The starting design is an antibody Fv set against a largely helical surface of a bacteriocin immunity protein from Companilactobacillus. All structures and binding effects described here come from computation, not experiment.

Target sequence: MNEKKLFSEINRACANPEIERDIEIRSSLLKFARQLEDGTNYKLICVRLSNYISFYLASHWLRAPQALLDLGQDIKDDADEYRGVTSGDVLVDGILS

Starting design: VH: QVQLQESGPGLVKPSETLSLTCTVSGFTVGDYEWHWVRQAPGKGLEWLGVIDDEGDTNYNTPFTSRLTISVDTSKNQFSLKLSSVTAADTAVYYCARERLSKFDHWGQGTLVTVSS VL: EIVLTQSPDFQSVTPKEKVTITCRASQSFGLVLHWYQQKPDQSPKLLIKHATTLASGIPSRFSGSGSGTDFTLTINSLEAEDAATYYCQQDTGSVDTFGQGTKLEIK

Backbone model:
């Protein structure tokens, strides 16, 4: 994954019919795309997006459009890598607020 | 500083191949996506196609059978070939760089006239 | 296939007036709509990126708004140097599309 591929995947997800019809998901994804264009580190965007998807699943009984799930899978390794870099070798502990 | 410069013959005969080169300075051509856009006299902008940083191309549907975009990393250039031209292909041709869906750098444009 | 339809095609305007140009997409592609200014005999120049954000060096009299399929470019107080043709552009993932253009002239 790199900045260009992440941007392309977010916009492709926004164009997916299930997401396009869901203003909440589409607006959130477009917010992340704007942050990426504004120069935010793409791996940090992967973390924020992964957190959003996890929250969405938790509030919707683990149900989500397949395009959102696919996006979550594609960004997972970069999100985990960034969390490890900013928190040392800890992948998941009490540091995340 | 990014500079894009189109070059090639300004006059091409009908049925022949239009060939243009865009010379890039300030960036490595293999690191970005590069587009050709044209504009017939008095008309709007028409997107022709793109070559990406992996060498893959996408062409506007009317041009899929006639258009070839290629890159020469050793010369830091990318090129356009449009075969079987007619008077309808008379236009100013622009090369452009894409970053995150937008064209942030354009060449000056070069007029190509298709005429006997 | 995505079509961008601009309105109006042409407008003759008085200096200092507010000008509004619209772009309607046949399908929504989020924030990948951009505006370009092209003055006579010049290359296009990026004016507004991502529907609402001014490109570097663009005067604040220009603004962009809209989302989904309906987008607007506004020139709040027209200056003589703003006489140009304006294009919207959208990236559909693998292909790009321009609107047909809106030409502004000064009365």
């Amino acid at each position: 994954m790199n900045e260009k591929k992440l941007f392309s995947e977010i916009n492709r997800a926004c164009a997916n019919p299930e997401i396009e019809r869901d203003i909440e998901i589409r607006s959130s994804l477009l917010k992340f795309a704007r942050q990426l264009e504004d120069g935010t580190n793409y791996k940090l965007i992967c973390v924020r997006l992964s957190n959003y998807i996890s929250f969405y699943l938790a509030s919707h009984w683990l149900r989500a459009p397949q395009a959102l799930l696919d996006l979550g899978q594609d960004i997972k390794d970069d999100a985990d890598e960034y969390r490890g870099v900013t928190s040392g070798d800890v992948l998941v502990d009490g540091i995340l607020s | 500083q990014v500079q894009l410069q189109e070059s090639g013959p300004g006059l091409v005969k009908p049925s022949e191949t239009l060939s243009l080169t865009c010379t890039v300075s300030g960036f490595t051509v293999g690191d970005y996506e590069w587009h050709w856009v044209r504009q017939a006299p008095g008309k709007g902008l028409e997107w022709l196609g793109v070559i990406d940083d992996e060498g893959d191309t996408n062409y506007n549907t009317p041009f899929t059978s006639r258009l070839t975009i290629s890159v020469d990393t050793s010369k830091n250039q990318f090129s356009l070939k449009l075969s079987s031209v007619t008077a309808a292909d008379t236009a100013v041709y622009y090369c452009a760089r894409e970053r995150l869906s937008k064209f942030d750098h354009w060449g000056q444009g070069t007029l190509v006239t298709v005429s006997s | 296939e995505i079509v961008l339809t601009q309105s109006p095609d042409f407008q003759s305007v008085t200096p200092k007036e507010k000008v509004t140009i619209t772009c309607r997409a046949s399908q929504s592609f989020g924030l990948v709509l951009h505006w370009y200014q092209q003055k006579p005999d010049q290359s296009p120049k990026l004016l507004i990126k991502h529907a609402t954000t001014l490109a570097s060096g663009i005067p604040s009299r220009f603004s962009g708004s809209g989302s989904g399929t309906d987008f607007t470019l506004t020139i709040n107080s027209l200056e003589a140097e703003d006489a140009a043709t304006y294009y919207c552009q959208q990236d559909t993932g693998s292909v790009d599309t321009f609107g047909q253009g809106t030409k502004l002239e000064i009365k």

Residues are numbered sequentially along each chain, not by an antibody scheme. Heavy-chain E33, R99 and K102 form salt bridges with target K4, E3 and E37, respectively, while heavy-chain L100 rests against target E3, F7 and E37. Light-chain L31 meets target L30, light-chain V32 and H50 lie against target F7, and light-chain K49 also pairs with target E37. Each variant is compared with its parent, the best design up to that point.

## Variant 1

Under heavy-chain E33Y + light-chain S28K, the interface is predicted to weaken. No reliable pose emerges, so the reasons are inferred: tyrosine cannot keep the salt bridge to target K4, and a lysine near target E20 apparently does not compensate. The two effects cannot be separated, and the parent stays.

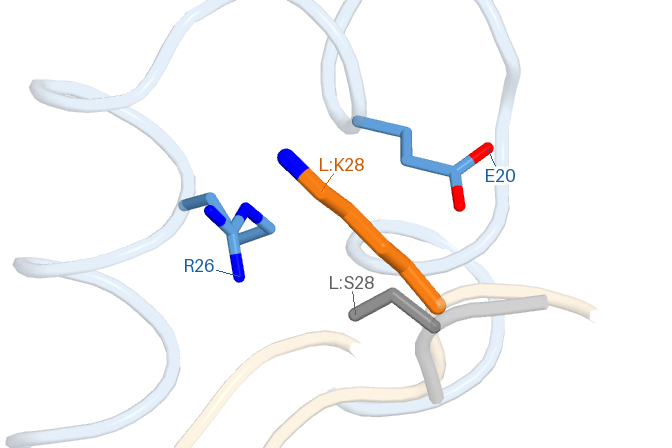
Light-chain S28K overlaid on the parent's pose, with the old side chain gray, the new one orange, and target E20 and R26 blue. Each close-up shows one of several predicted models, with close polar atoms joined by dashes; the text goes by what most predictions agree on, which may be fewer bonds.

## Variant 2

The modeled complex suggests that heavy-chain E33L leaves binding about the same. Leucine still lies against target K4 but gives up the salt bridge. Elsewhere, the light-chain L31 backbone gains a hydrogen bond to target N11, and light-chain V32 loses contact with target F7. This salt bridge seems dispensable, or its loss is offset. The parent is retained.

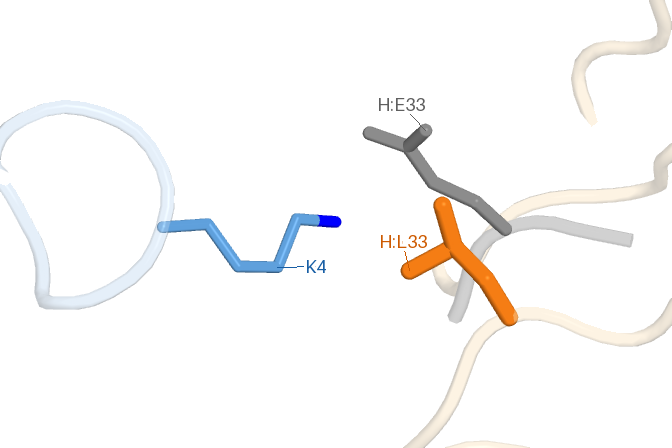
Heavy-chain E33L beside target K4.

## Variant 3

Predicted affinity increases following light-chain L31F. Where leucine reaches only target L30, phenylalanine contacts target F7, I10, N11, C14, L30 and A33, and its backbone hydrogen-bonds to N11. The backbones of light-chain V32 and G68 also gain bonds to target N11 and E20, respectively. The broad ring in CDR-L1 probably fills a mostly nonpolar patch between helices. This variant becomes the parent.

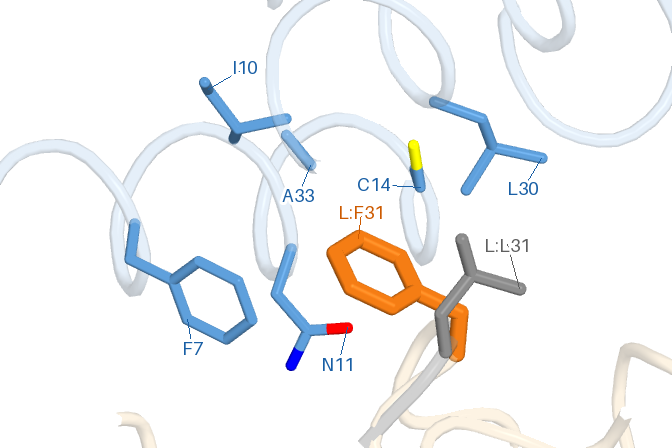
Light-chain L31F among target F7, I10, N11, C14, L30 and A33, with the old binder overlaid on the new pose.

## Variant 4

Light-chain F29V is a probable improvement. Either residue bonds to target N11 through its backbone, while the bonds just gained by light-chain V32 and G68 disappear. These contacts do not explain the gain, though a smaller side chain might suit the shape of CDR-L1. The replacement is carried forward.

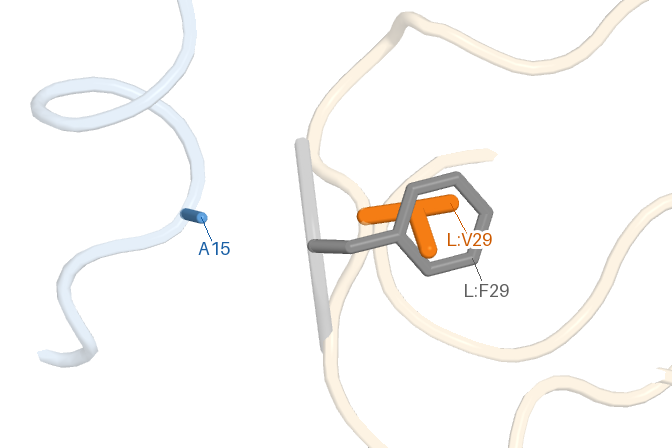
Light-chain F29V near target A15.

## Variant 5

With light-chain G30M, the interface is expected to become much weaker. The parent's glycine just grazes target N11, C14 and A15, and the variant cannot be placed with confidence. CDR-L1 probably passes too close to the helix to admit methionine, so glycine stays.

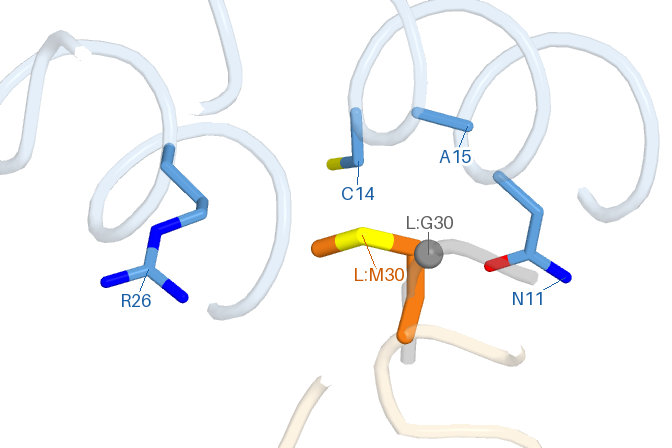
Light-chain G30M with target N11, C14, A15 and R26.

## Variant 6

Modeling suggests that light-chain S28R + F31T greatly loosens binding. In the parent, serine touches target A15 and hydrogen-bonds to target E20, while phenylalanine covers the nonpolar patch. The variant has no dependable pose and is set aside. Threonine is probably too small to stand in for the ring, although arginine may share the blame.

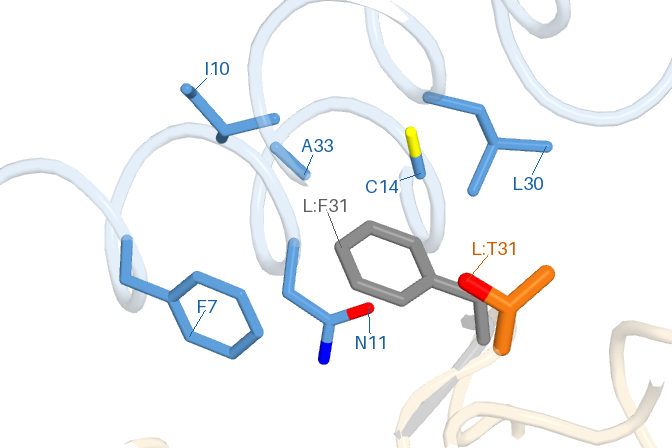
Light-chain F31T overlaid on the parent's pose, with target F7, I10, N11, C14, L30 and A33.

## Variant 7

Computed affinity falls sharply following heavy-chain R99Q + light-chain F31N. The parent's CDR-H3 arginine pairs with target E3 and bonds to the backbone of target E37. Glutamine removes that charge, and asparagine offers the nonpolar patch only a small polar group. Either could be costly, but no trustworthy pose is available to inspect. Neither is kept.

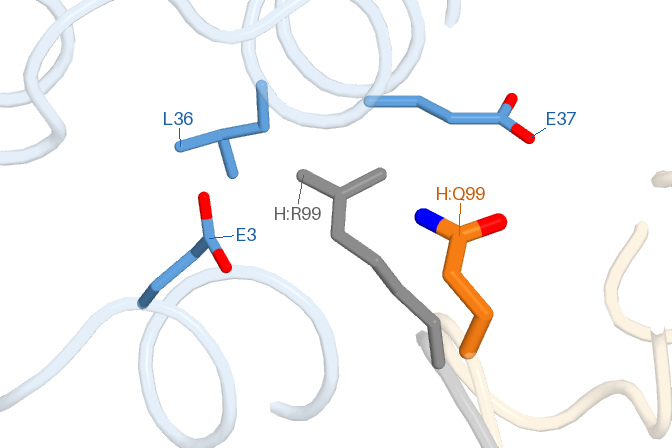
Heavy-chain R99Q overlaid on the parent's pose, with target E3, L36 and E37.

## Variant 8

Light-chain F31R is a probable impairment, and a large one. The ring's broad contact gives way to a complex with no settled arrangement. Arginine is bulky, but burying its charge among target F7, I10 and L30 would be unfavorable, so size alone seems insufficient. The parent stands.

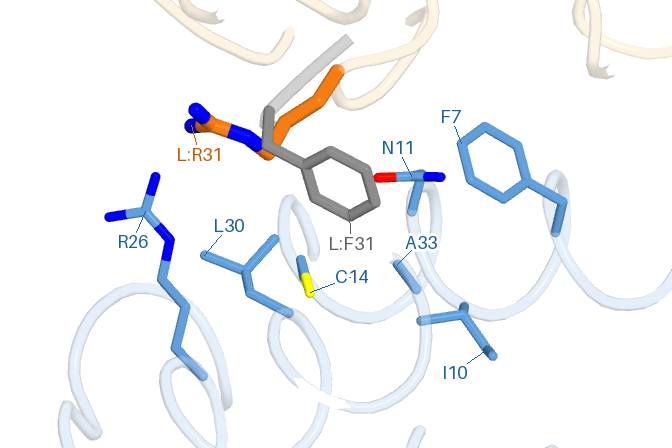
Light-chain F31R with target F7, I10, N11, C14, R26, L30 and A33.

## Variant 9

Under light-chain S28E + F31L, the interface is predicted to become far weaker. Glutamate trades serine's hydrogen bond to target E20 for a like charge beside it. Leucine keeps part of the patch and the backbone bond to target N11, but misses target F7 and A33. Repulsion and reduced packing may both contribute, and the pair is dropped.

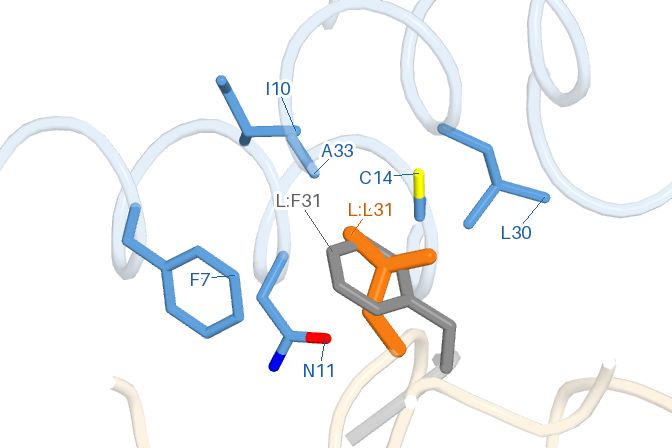
Light-chain F31L with target F7, I10, N11, C14, L30 and A33.

## Variant 10

The modeled complex indicates that light-chain T53E + S94G tightens binding. Neither position engages the target consistently in the parent. The new CDR-L2 glutamate forms a salt bridge with target R34, while the CDR-L3 glycine still makes no lasting contact. The charge pair is a plausible cause, but an effect of glycine on its loop cannot be excluded. Both replacements enter the parent.

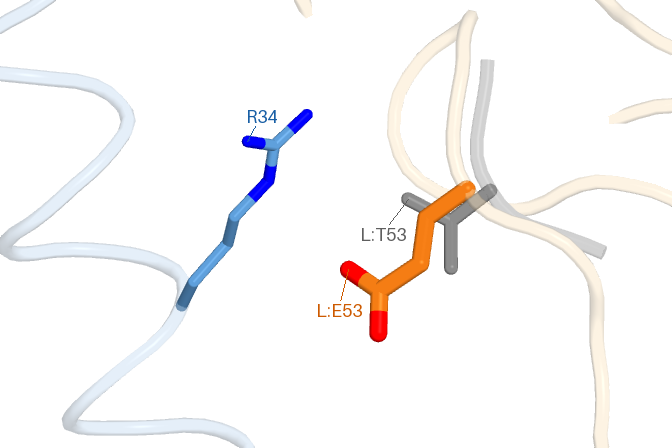
Light-chain T53E beside target R34.

## Variant 11

Expected affinity drops steeply following light-chain G30Q. Glycine's glancing approach to target N11, C14 and A15 is replaced by an uncertain pose. Polar glutamine fares as nonpolar methionine does, which points to a lack of room or a need for glycine's backbone flexibility. Glycine is retained.

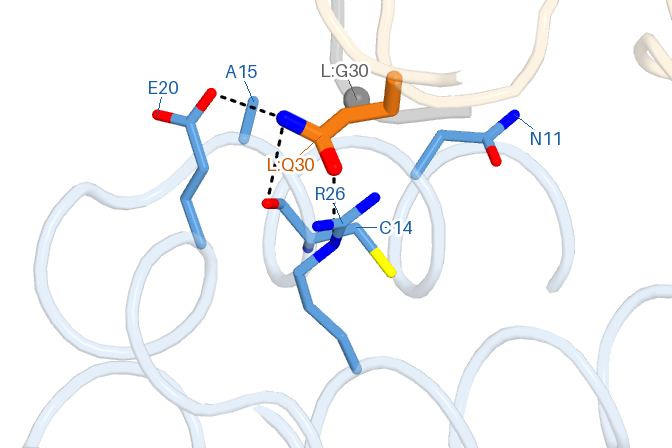
Light-chain G30Q with target N11, C14, A15, E20 and R26.

## Variant 12

Light-chain D96F is a likely improvement. The CDR-L3 aspartate has no persistent target contact, and phenylalanine only brushes target K4. Around that lysine, however, light-chain D91 gains a salt bridge and heavy-chain L100 gains packing, while heavy-chain E33 loses its packing. The benefit may therefore be indirect, arising from a better arrangement around the lysine. This variant becomes the parent.

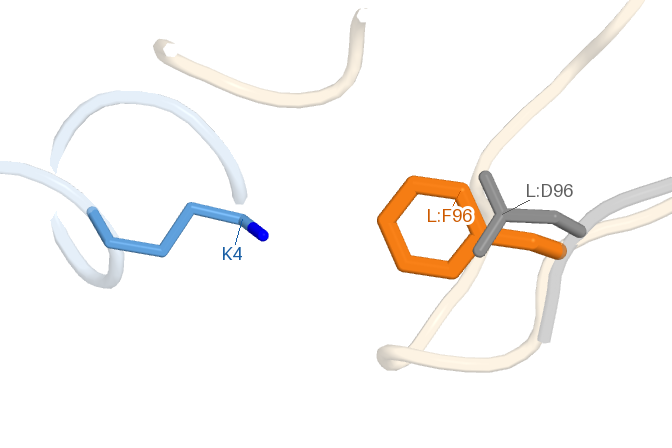
Light-chain D96F beside target K4.

## Variant 13

With heavy-chain S101F, the computed interface becomes weaker. The CDR-H3 serine skims target K4 and F7, whereas phenylalanine presses on both and on target S8. Heavy-chain E33 and light-chain E53 also gain packing. However, light-chain D91 loses its bridge to target K4, light-chain V32 leaves target F7, and heavy-chain L100 leaves target L36. The added bulk seems to displace more useful contacts, and serine stays.

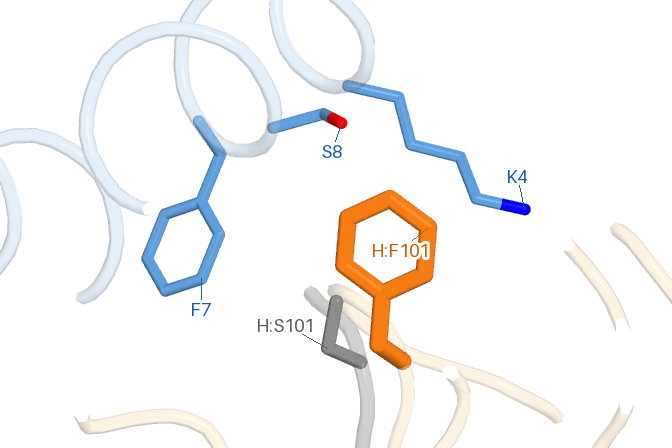
Heavy-chain S101F with target K4, F7 and S8.

## Variant 14

The model suggests that light-chain V32Y loosens binding severely. Tyrosine keeps valine's contacts with target F7 and N11 and adds a hydrogen bond to the F7 backbone. Yet heavy-chain L100 parts from target K4 and L36, and heavy-chain R99 loses its bond to the target L36 backbone. The larger residue may wedge CDR-H3 away, and it is not kept.

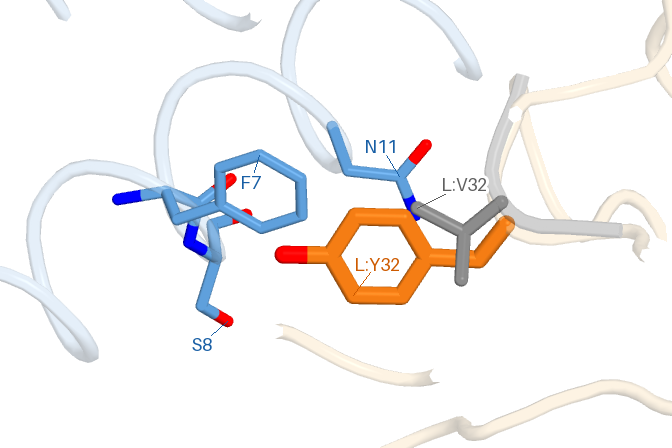
Light-chain V32Y with target F7, S8 and N11.

## Variant 15

Predicted affinity decreases greatly following light-chain F31L alone. Leucine holds only target C14 and L30, losing the rest of the patch and the backbone bond to target N11. With no accompanying replacement, this result suggests that hydrophobicity without the ring's reach is not enough. The parent is unchanged.

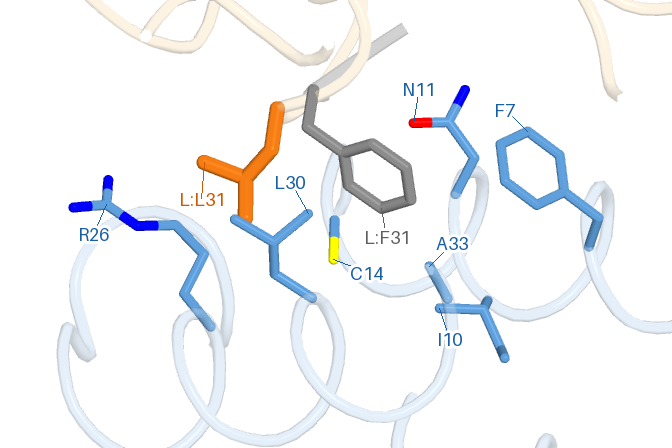
Light-chain F31L with target F7, I10, N11, C14, R26, L30 and A33.

## Variant 16

Light-chain F31Y is a probable impairment. Tyrosine preserves the backbone bond to target N11, but its packing shrinks to target C14 and L30. The penalty is milder than leucine's, so the ring probably helps, while the hydroxyl may keep it from seating fully. Phenylalanine remains.

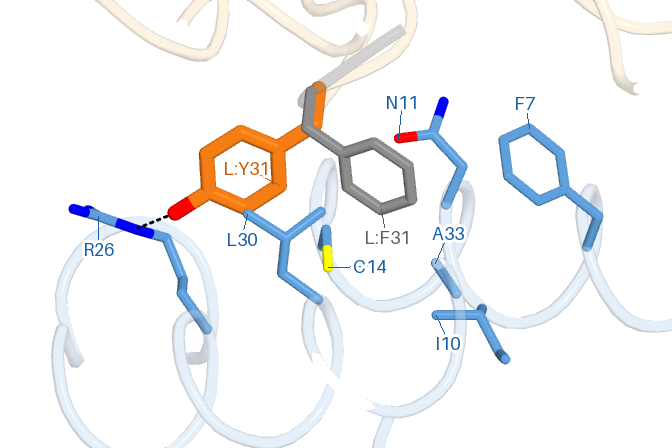
Light-chain F31Y with target F7, I10, N11, C14, R26, L30 and A33.

## The final design

The best design is variant 12, which carries light-chain F29V + L31F + T53E + S94G + D96F and an unchanged heavy chain. It is predicted to bind far better than the starting design, with a confidently modeled interface.

Final design: VH: QVQLQESGPGLVKPSETLSLTCTVSGFTVGDYEWHWVRQAPGKGLEWLGVIDDEGDTNYNTPFTSRLTISVDTSKNQFSLKLSSVTAADTAVYYCARERLSKFDHWGQGTLVTVSS VL: EIVLTQSPDFQSVTPKEKVTITCRASQSVGFVLHWYQQKPDQSPKLLIKHATELASGIPSRFSGSGSGTDFTLTINSLEAEDAATYYCQQDTGGVFTFGQGTKLEIK

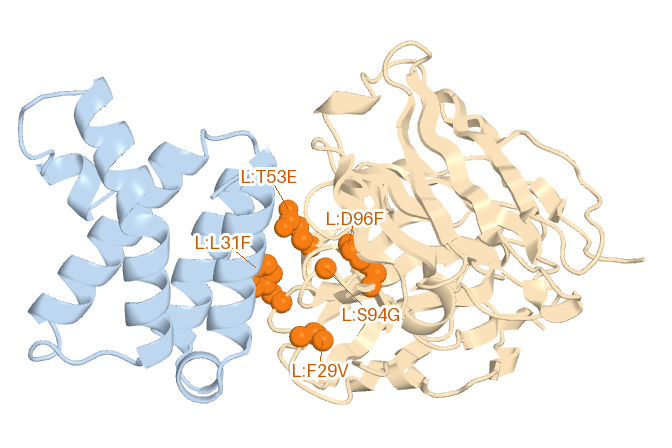
The whole final complex, with the target pale blue, the binder pale orange and side chains that differ from the start as orange spheres.

The predictions favor phenylalanine at light-chain 31, covering target F7, I10, N11, C14, L30 and A33. Compact neighbors suit it: light-chain S28 bonding to target E20, light-chain V29 offering its backbone to target N11, and glycine and valine at light-chain 30 and 32. Heavy-chain L100 supplies further nonpolar packing around target F7 and L36.

Complementary charges surround this core. Heavy-chain R99 meets target E3, heavy-chain K102 and light-chain K49 meet target E37, and heavy-chain E33 and E98 join light-chain D91 at target K4, although heavy-chain 33 tolerates leucine. The predictions also favor phenylalanine over aspartate at light-chain 96. Light-chain E53, tested only together with G94, pairs with target R34 despite lying near the like charge of target E37.

They disfavor smaller, polar or charged residues at light-chain 31, long side chains at light-chain 30, and possibly an acid facing target E20. Aromatic bulk at light-chain 32 or heavy-chain 101 is also disfavored, as it adds local contacts at the expense of others across the interface.